# Substitutions in a minibinder against a MarR family regulator

The target is a MarR family winged helix-turn-helix transcriptional regulator from Ferrovibrio sp.: MGEIPATNKTVASPAMNGMAGDPLAGFTLLEQPGHLLRRSQQRSADIYAEEIGTEGPTQPQFALLTAIFQHPGASQVDLVRHTGIDRSTVAEMAARLVKRGLLRRERSGDDRRANTLAISPTGESWLRDYLPAAQRTQQRLLDPLTEAERMQLIGLLRRLVESSLQ

The starting design is a minibinder of 77 residues: SVRRIAFDLLDRYDDLSEQPELSDEGFALADLLQEALDAFFAARFDYDDSGDGGDSDAADALFDAYIRLVEVYPLIQ

In silico complex, binder last:
Amino acid sequence: MGEIPATNKTVASPAMNGMAGDPLAGFTLLEQPGHLLRRSQQRSADIYAEEIGTEGPTQPQFALLTAIFQHPGASQVDLVRHTGIDRSTVAEMAARLVKRGLLRRERSGDDRRANTLAISPTGESWLRDYLPAAQRTQQRLLDPLTEAERMQLIGLLRRLVESSLQ
Amino acid sequence: SVRRIAFDLLDRYDDLSEQPELSDEGFALADLLQEALDAFFAARFDYDDSGDGGDSDAADALFDAYIRLVEVYPLIQ
Repeated sequence: MGEIPATNKTVASPAMNGMAGDPLAGFTLLEQPGHLLRRSQQRSADIYAEEIGTEGPTQPQFALLTAIFQHPGASQVDLVRHTGIDRSTVAEMAARLVKRGLLRRERSGDDRRANTLAISPTGESWLRDYLPAAQRTQQRLLDPLTEAERMQLIGLLRRLVESSLQ
Repeated sequence: SVRRIAFDLLDRYDDLSEQPELSDEGFALADLLQEALDAFFAARFDYDDSGDGGDSDAADALFDAYIRLVEVYPLIQ
């Protein structure tokens, strides 16, 4: 199926179905996993925006706050690994969230290590206030699937994500 | 050039953040880098949020934060 050569990308005005021997005629976007993943992510983002509104955390902010809450003492390099958010974006989001009082920098125990990020009480409250909306987003995204299909999908997506971390 | 300076400082900060024990000089440097990088990234976000060329206060704050990065940069050379 459908490997597109690096120099011959699909053109926006596709040929009509049924032309014999035309590889483009047999190429179907709805069978391309990358295309489906892109559209699924857009749908997730649209649902999230409806659930969260304008005052809540963005999806990346929610992920970063969650990772910091769940991994006390993690370095920002560790947070890149936990969230998949690139290093400069983590730095920018962290700086902004510290300025807003939702994160703080603190010493890690009694050793002589550099400061780490911690979620503040205000940040924890903010995260907890919007957790139900984040959960509803995933429920709405997965509405067309049975419970067994949801578990299978999650497992398959984790395998795809974790293979890129190697 | 601004991007390179910021990333070099960020890399140095990450190296310090991974050390199990910092000297007094290491603490001072880590604090300076943290403060300069935080100011720069927050100011860059505020500038990007204001739209290019539309908010002179955000542009001035970003410039000041960049100058601070340049002042700290020799400390990691």

The target site is rich in basic side chains. It includes a patch from Ser75 to Asp78, a helical face from Arg87 to Lys99, Arg105 on a strand, and a loop region carrying Arg107 and Arg112 to Asn115. The binder meets it with its first two helices and the loop between them.

All structures and outcomes here are computed predictions, untested in the laboratory. Each trial is compared with the parent sequence, meaning the best design up to that point.

## The binder loop and its flanking helices

Problem 1. What happens on changing Leu22 to Ala in the binder's loop?

Solution. The variant ranks far lower, and Leu22 stays. In the parent sequence, its backbone hydrogen bonds to target Arg112 while the residue rests against target Ala114. With alanine, no reliable binding arrangement emerges. Alanine offers the same backbone groups, so the likely loss is the larger nonpolar side chain, which may help seat the loop.

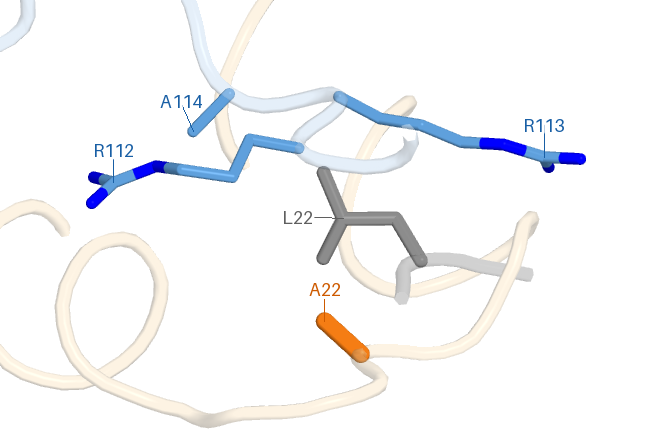
Binder Leu22 to Ala, with the old side chain in gray, the new one in orange, and target Arg112, Arg113 and Ala114 in blue. Dashes in these pictures mark polar contacts in a single prediction; the description keeps to bonds found in a majority of the models.

Problem 2. How does the design respond to Asp14 to Gln in the first helix?

Solution. The modelled interface improves, and Gln14 enters the parent sequence. Aspartate touches target Val77 and forms a salt bridge with target Arg87. Glutamine lies against Arg87 and hydrogen bonds to both it and target Gln76. Binder Asp11 now supplies a salt bridge to Arg87, and binder Glu18 takes up the Val77 contact. Binder Leu10 shifts from target Arg87 to Ser88, while binder Phe45 loses touch with target Glu92. The longer, neutral amide plausibly extends the polar network while its neighbours inherit the aspartate's roles.

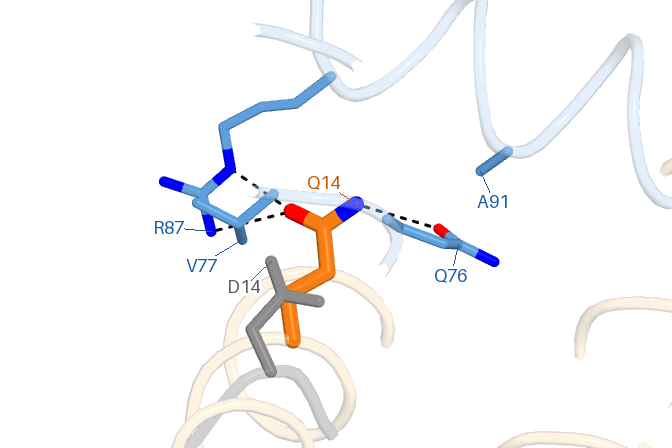
Binder Asp14 to Gln, with target Gln76, Val77, Arg87 and Ala91.

Problem 3. What follows from Phe27 to Leu in the second helix?

Solution. This substitution is expected to enhance affinity and is carried forward. Phenylalanine lies against target Arg107, Arg112 and Arg113. Leucine keeps Arg112 and Arg113, and a salt bridge from binder Glu21 to target Arg112 disappears. A smaller nonpolar group may fit this loop more easily, but the lost contacts do not themselves explain the gain.

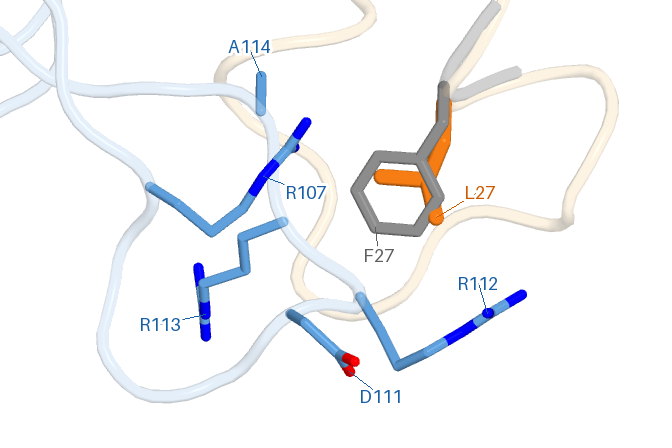
Binder Phe27 to Leu, with target Arg107 and Asp111 through Ala114.

## Around the target's helical face

Problem 4. Does changing Leu10 to Ile in the first helix matter?

Solution. The modelled interface deteriorates sharply, so leucine is retained. Leu10 sits against the small target residues Ser88 and Ala91, whereas the isoleucine variant cannot be placed with confidence. The side chains are equal in size, which points to shape: isoleucine branches nearer the backbone and may fit poorly between closely apposed helices.

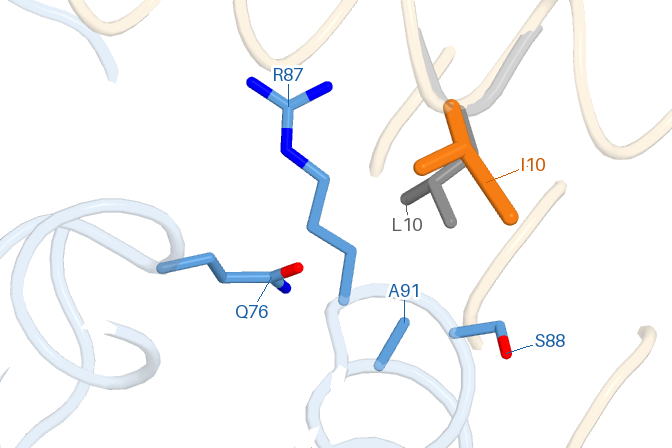
Binder Leu10 to Ile, overlaid on the parent structure, with target Gln76, Arg87, Ser88 and Ala91.

Problem 5. What is the joint effect of Phe7 to Asp in the first helix and Glu25 to Asp in the second?

Solution. The ranking is about the same, and neither is adopted. Phe7 leans on target Ser88, while Asp7 only grazes target Arg87 and Ser88. Binder position 25 has no lasting target contact with either acid. Neither position seems critical, although opposing effects could cancel.

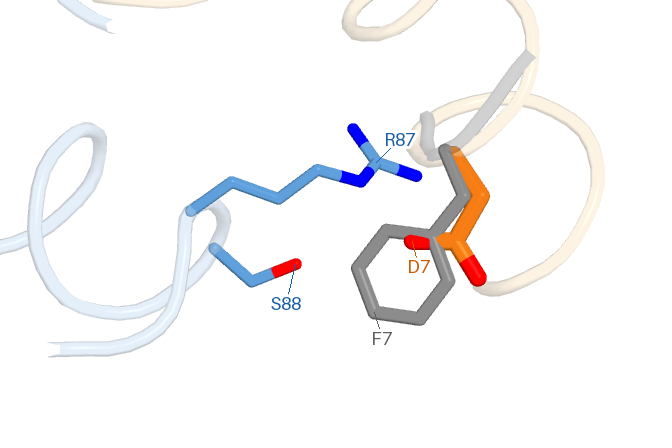
Binder Phe7 to Asp, with target Arg87 and Ser88.

Problem 6. How does Phe41 to Tyr in the second helix fare?

Solution. Predicted affinity is essentially unchanged, and Phe41 remains. Either ring covers target Ala91 and Glu92, and the added hydroxyl finds no evident partner. The variant also loses the contact between binder Phe7 and target Ser88, at no apparent cost.

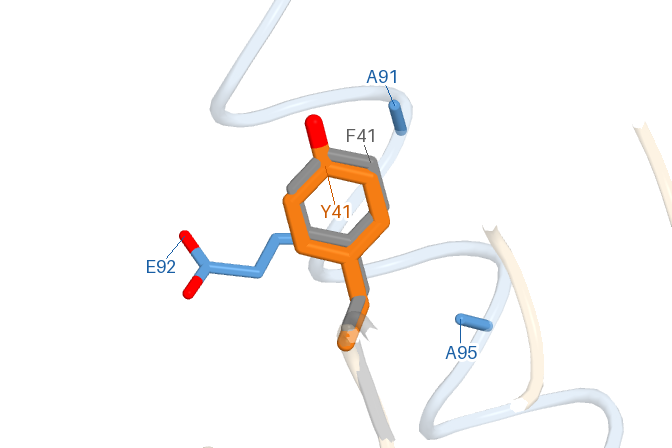
Binder Phe41 to Tyr, with target Ala91, Glu92 and Ala95.

## The interface margins and the target strand

Problem 7. What comes of Gln19 to Asn in the binder's loop?

Solution. The variant ranks about level with the parent sequence, which is kept. Glutamine only brushes target Arg113, and asparagine is similarly marginal beside target Arg112 and Arg113. Amide length probably matters little with so little contact.

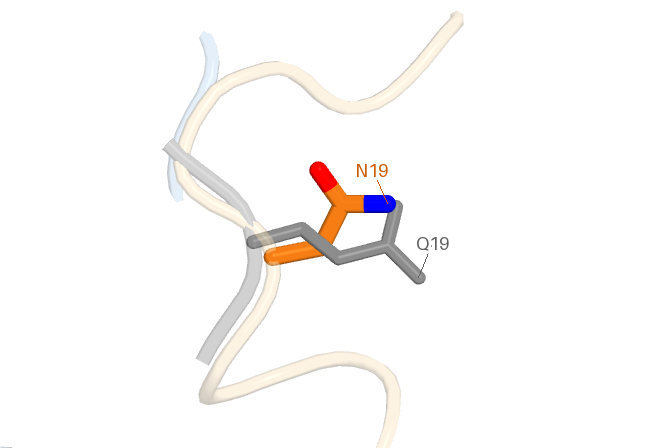
Binder Gln19 to Asn, with no target residue near enough to be drawn.

Problem 8. What does Phe7 to Asp do on its own?

Solution. The modelled interface holds steady, and the substitution is not kept. Contact with target Ser88 again dwindles to a glancing approach to Arg87 and Ser88. With binder Glu25 untouched, this trial suggests more directly that the ring at position 7 contributes little.

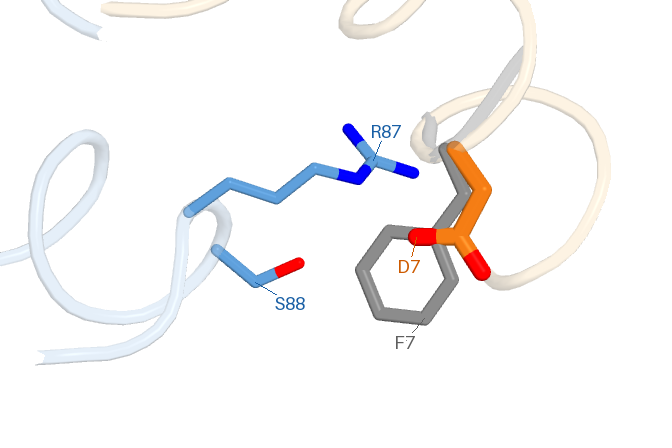
Binder Phe7 to Asp as a single substitution, beside target Arg87 and Ser88.

Problem 9. Where does Asp38 to Glu, in the second helix, leave the design?

Solution. It ranks far lower, and Asp38 is preserved. Aspartate forms a salt bridge with Arg105 on the target strand and also touches target Ala95. Glutamate yields no dependable model of the complex. Since the charge is the same, the extra methylene probably pushes the carboxylate out of position or crowds the site.

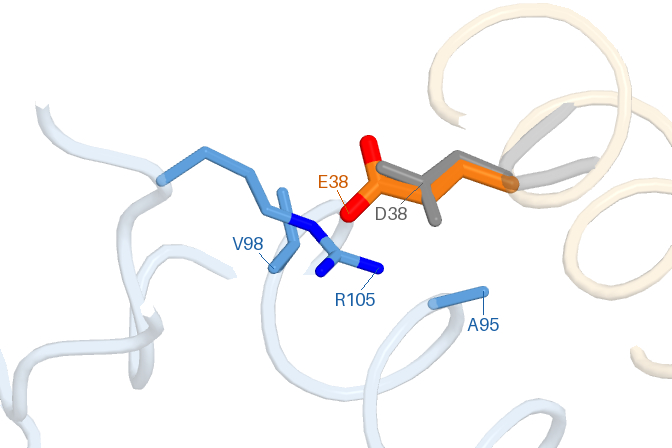
Binder Asp38 to Glu, overlaid on the parent structure, with target Ala95, Val98 and Arg105.

## The target loops and the binder's second helix

Problem 10. What results from combining Glu18 to Asn in the first helix with Leu22 to Ala in the loop?

Solution. The pair is expected to reduce affinity and is set aside. Asn18 keeps the hydrogen bond to target Ser75 and the contact with target Val77, adds packing against Ser75, and removes a negative charge near target Asp78. Ala22 keeps its backbone hydrogen bonds to target Arg112 but no longer reaches target Ala114. Elsewhere, binder Leu27 gains contact with Ala114, binder Gln14 settles against target Gln76, and binder Ala42 parts from target Lys99.

The first trial makes Ala22 the likelier cause. The penalty is milder here, but the parent sequence has also changed, so Asn18 cannot be credited with softening it.

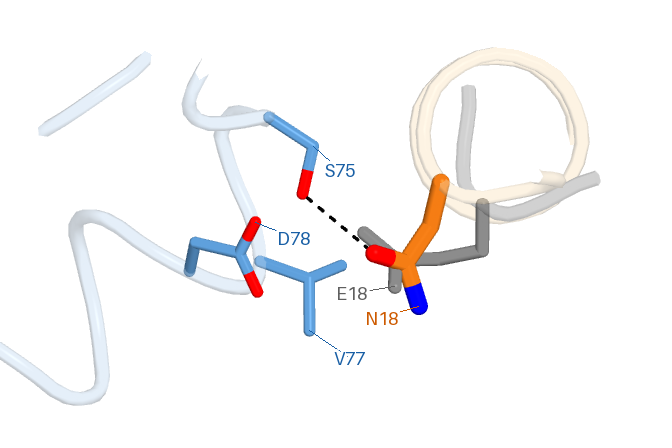
Binder Glu18 to Asn, with target Ser75, Val77 and Asp78.

Problem 11. How do Glu21 to Ala in the loop and Ala42 to Val in the second helix perform together?

Solution. The design ranks higher, and both join the parent sequence. Glu21 rests against target Arg112, which Ala21 scarcely reaches. Val42 keeps alanine's contact with target Lys99 and adds target Ala95. A hydrogen bond from binder Tyr13 to target Arg105 is lost, as is a salt bridge from binder Asp46 to Lys99. Fuller nonpolar packing at position 42 could explain the gain, but neither substitution is tested alone.

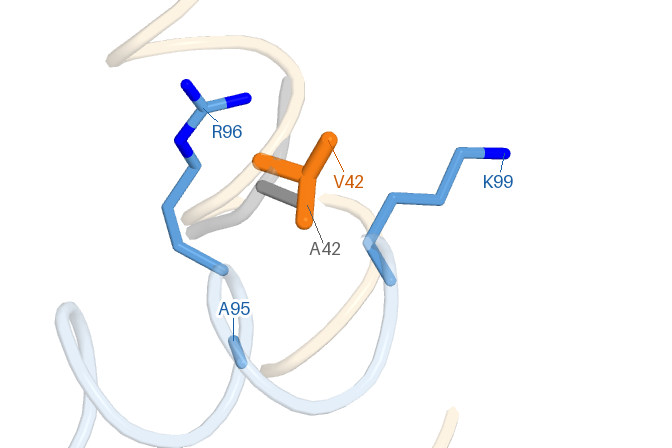
Binder Ala42 to Val, with target Ala95, Arg96 and Lys99.

Problem 12. What is the effect of Asp48 to Tyr, further along the second helix?

Solution. No appreciable change in affinity is expected, and Asp48 stays. Although it lies near target Glu92 in the starting design, it makes no persistent target contact in the current parent sequence. Neither does tyrosine, whose ring apparently finds nothing to engage.

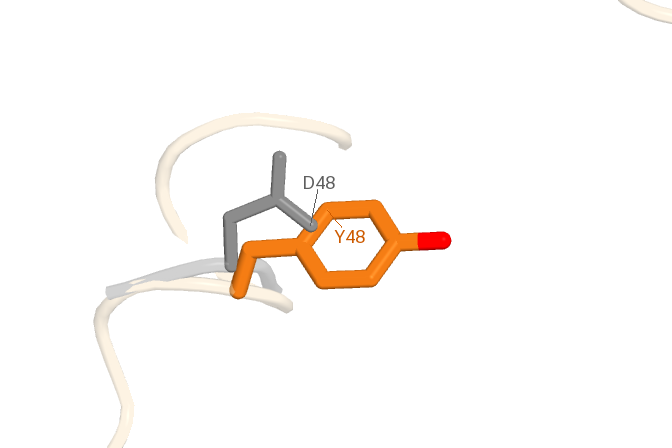
Binder Asp48 to Tyr, with no target residue within drawing distance.

Problem 13. What happens with Asp31 to Arg in the second helix?

Solution. The modelled interface deteriorates severely, and the substitution is dropped. Asp31 forms a salt bridge with target Arg107, while the arginine variant has no well-defined placement on the target. Losing that pairing is a likely cause, perhaps compounded by bulk and by repulsion between positive charges.

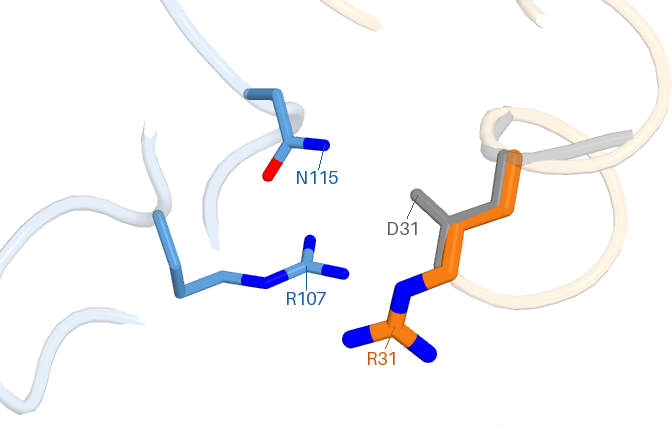
Binder Asp31 to Arg, overlaid on the parent structure, with target Arg107 and Asn115.

Problem 14. With Val42 now beside it, how does Phe41 to Tyr compare?

Solution. The ranking again hardly moves, so phenylalanine is kept. Both rings now contact target Ala91, Glu92 and Ala95, and with tyrosine, binder Phe7 once more leaves target Ser88. The shared aromatic ring appears to do the work in both backgrounds.

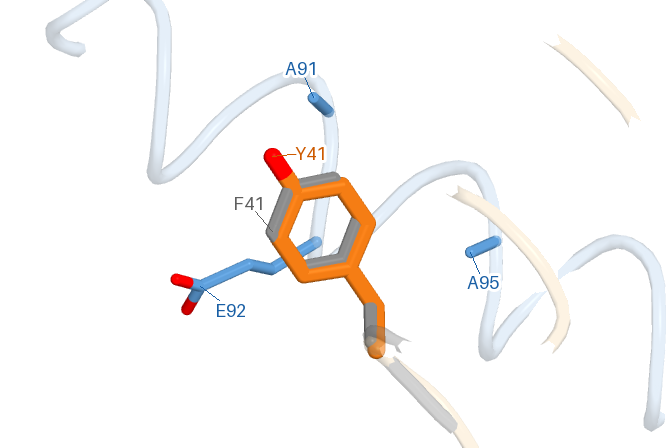
Binder Phe41 to Tyr, beside target Ala91, Glu92 and Ala95.

Problem 15. How does the design respond to Asp31 to Tyr?

Solution. This variant ranks far lower, leaving Asp31 in place. Tyrosine lies against target Arg107 and Asn115 but cannot form the salt bridge, and binder Phe41 loses contact with target Ala95. Since neutral and positive replacements both fare badly, repulsion alone is not a sufficient explanation. The position seems to need a negative charge, a compact side chain, or both.

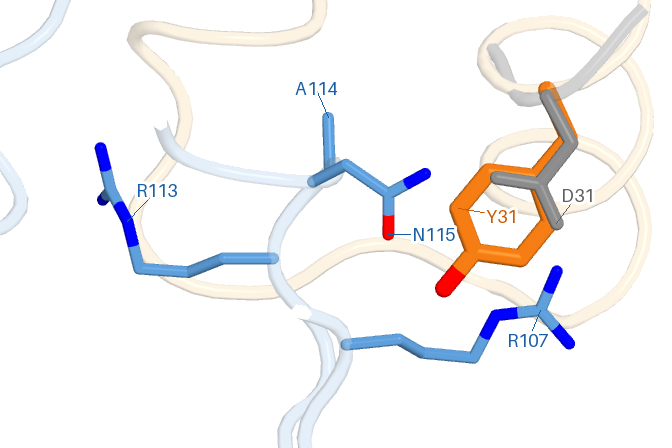
Binder Asp31 to Tyr, with target Arg107, Arg113, Ala114 and Asn115.

## The whole interface

The best design ranks far higher than the start and carries Asp14 to Gln, Glu21 to Ala, Phe27 to Leu and Ala42 to Val: SVRRIAFDLLDRYQDLSEQPALSDEGLALADLLQEALDAFFVARFDYDDSGDGGDSDAADALFDAYIRLVEVYPLIQ

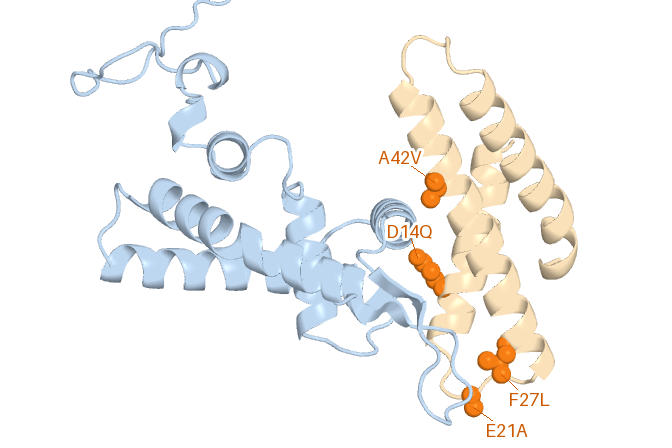
The final complex, with the target in pale blue, the binder in pale orange, and side chains that differ from the start as orange spheres.

The predictions favor a binder that meets this target's arginines with well-placed acids, especially Asp31 opposite target Arg107 and Asp38 opposite target Arg105. At binder position 14 they prefer neutral glutamine, which links target Gln76 and Arg87 while binder Asp11 provides the charge. Binder Asp24 and Arg44 pair with target Arg112 and Glu92 respectively, though no trial tests them.

For packing, the predictions favor leucine at binder position 10 against the target helix, and at positions 22 and 27 against the target loop. Either phenylalanine or tyrosine serves at 41, and Val42 is favored in combination with Ala21. Binder positions 7, 19, 25 and 48 tolerate the substitutions tried. The changes to avoid are trimming Leu22 to alanine, replacing Asp31 with a bulky neutral or basic residue, and the seemingly conservative Leu10 to Ile and Asp38 to Glu, where shape and reach appear to matter as much as chemical class.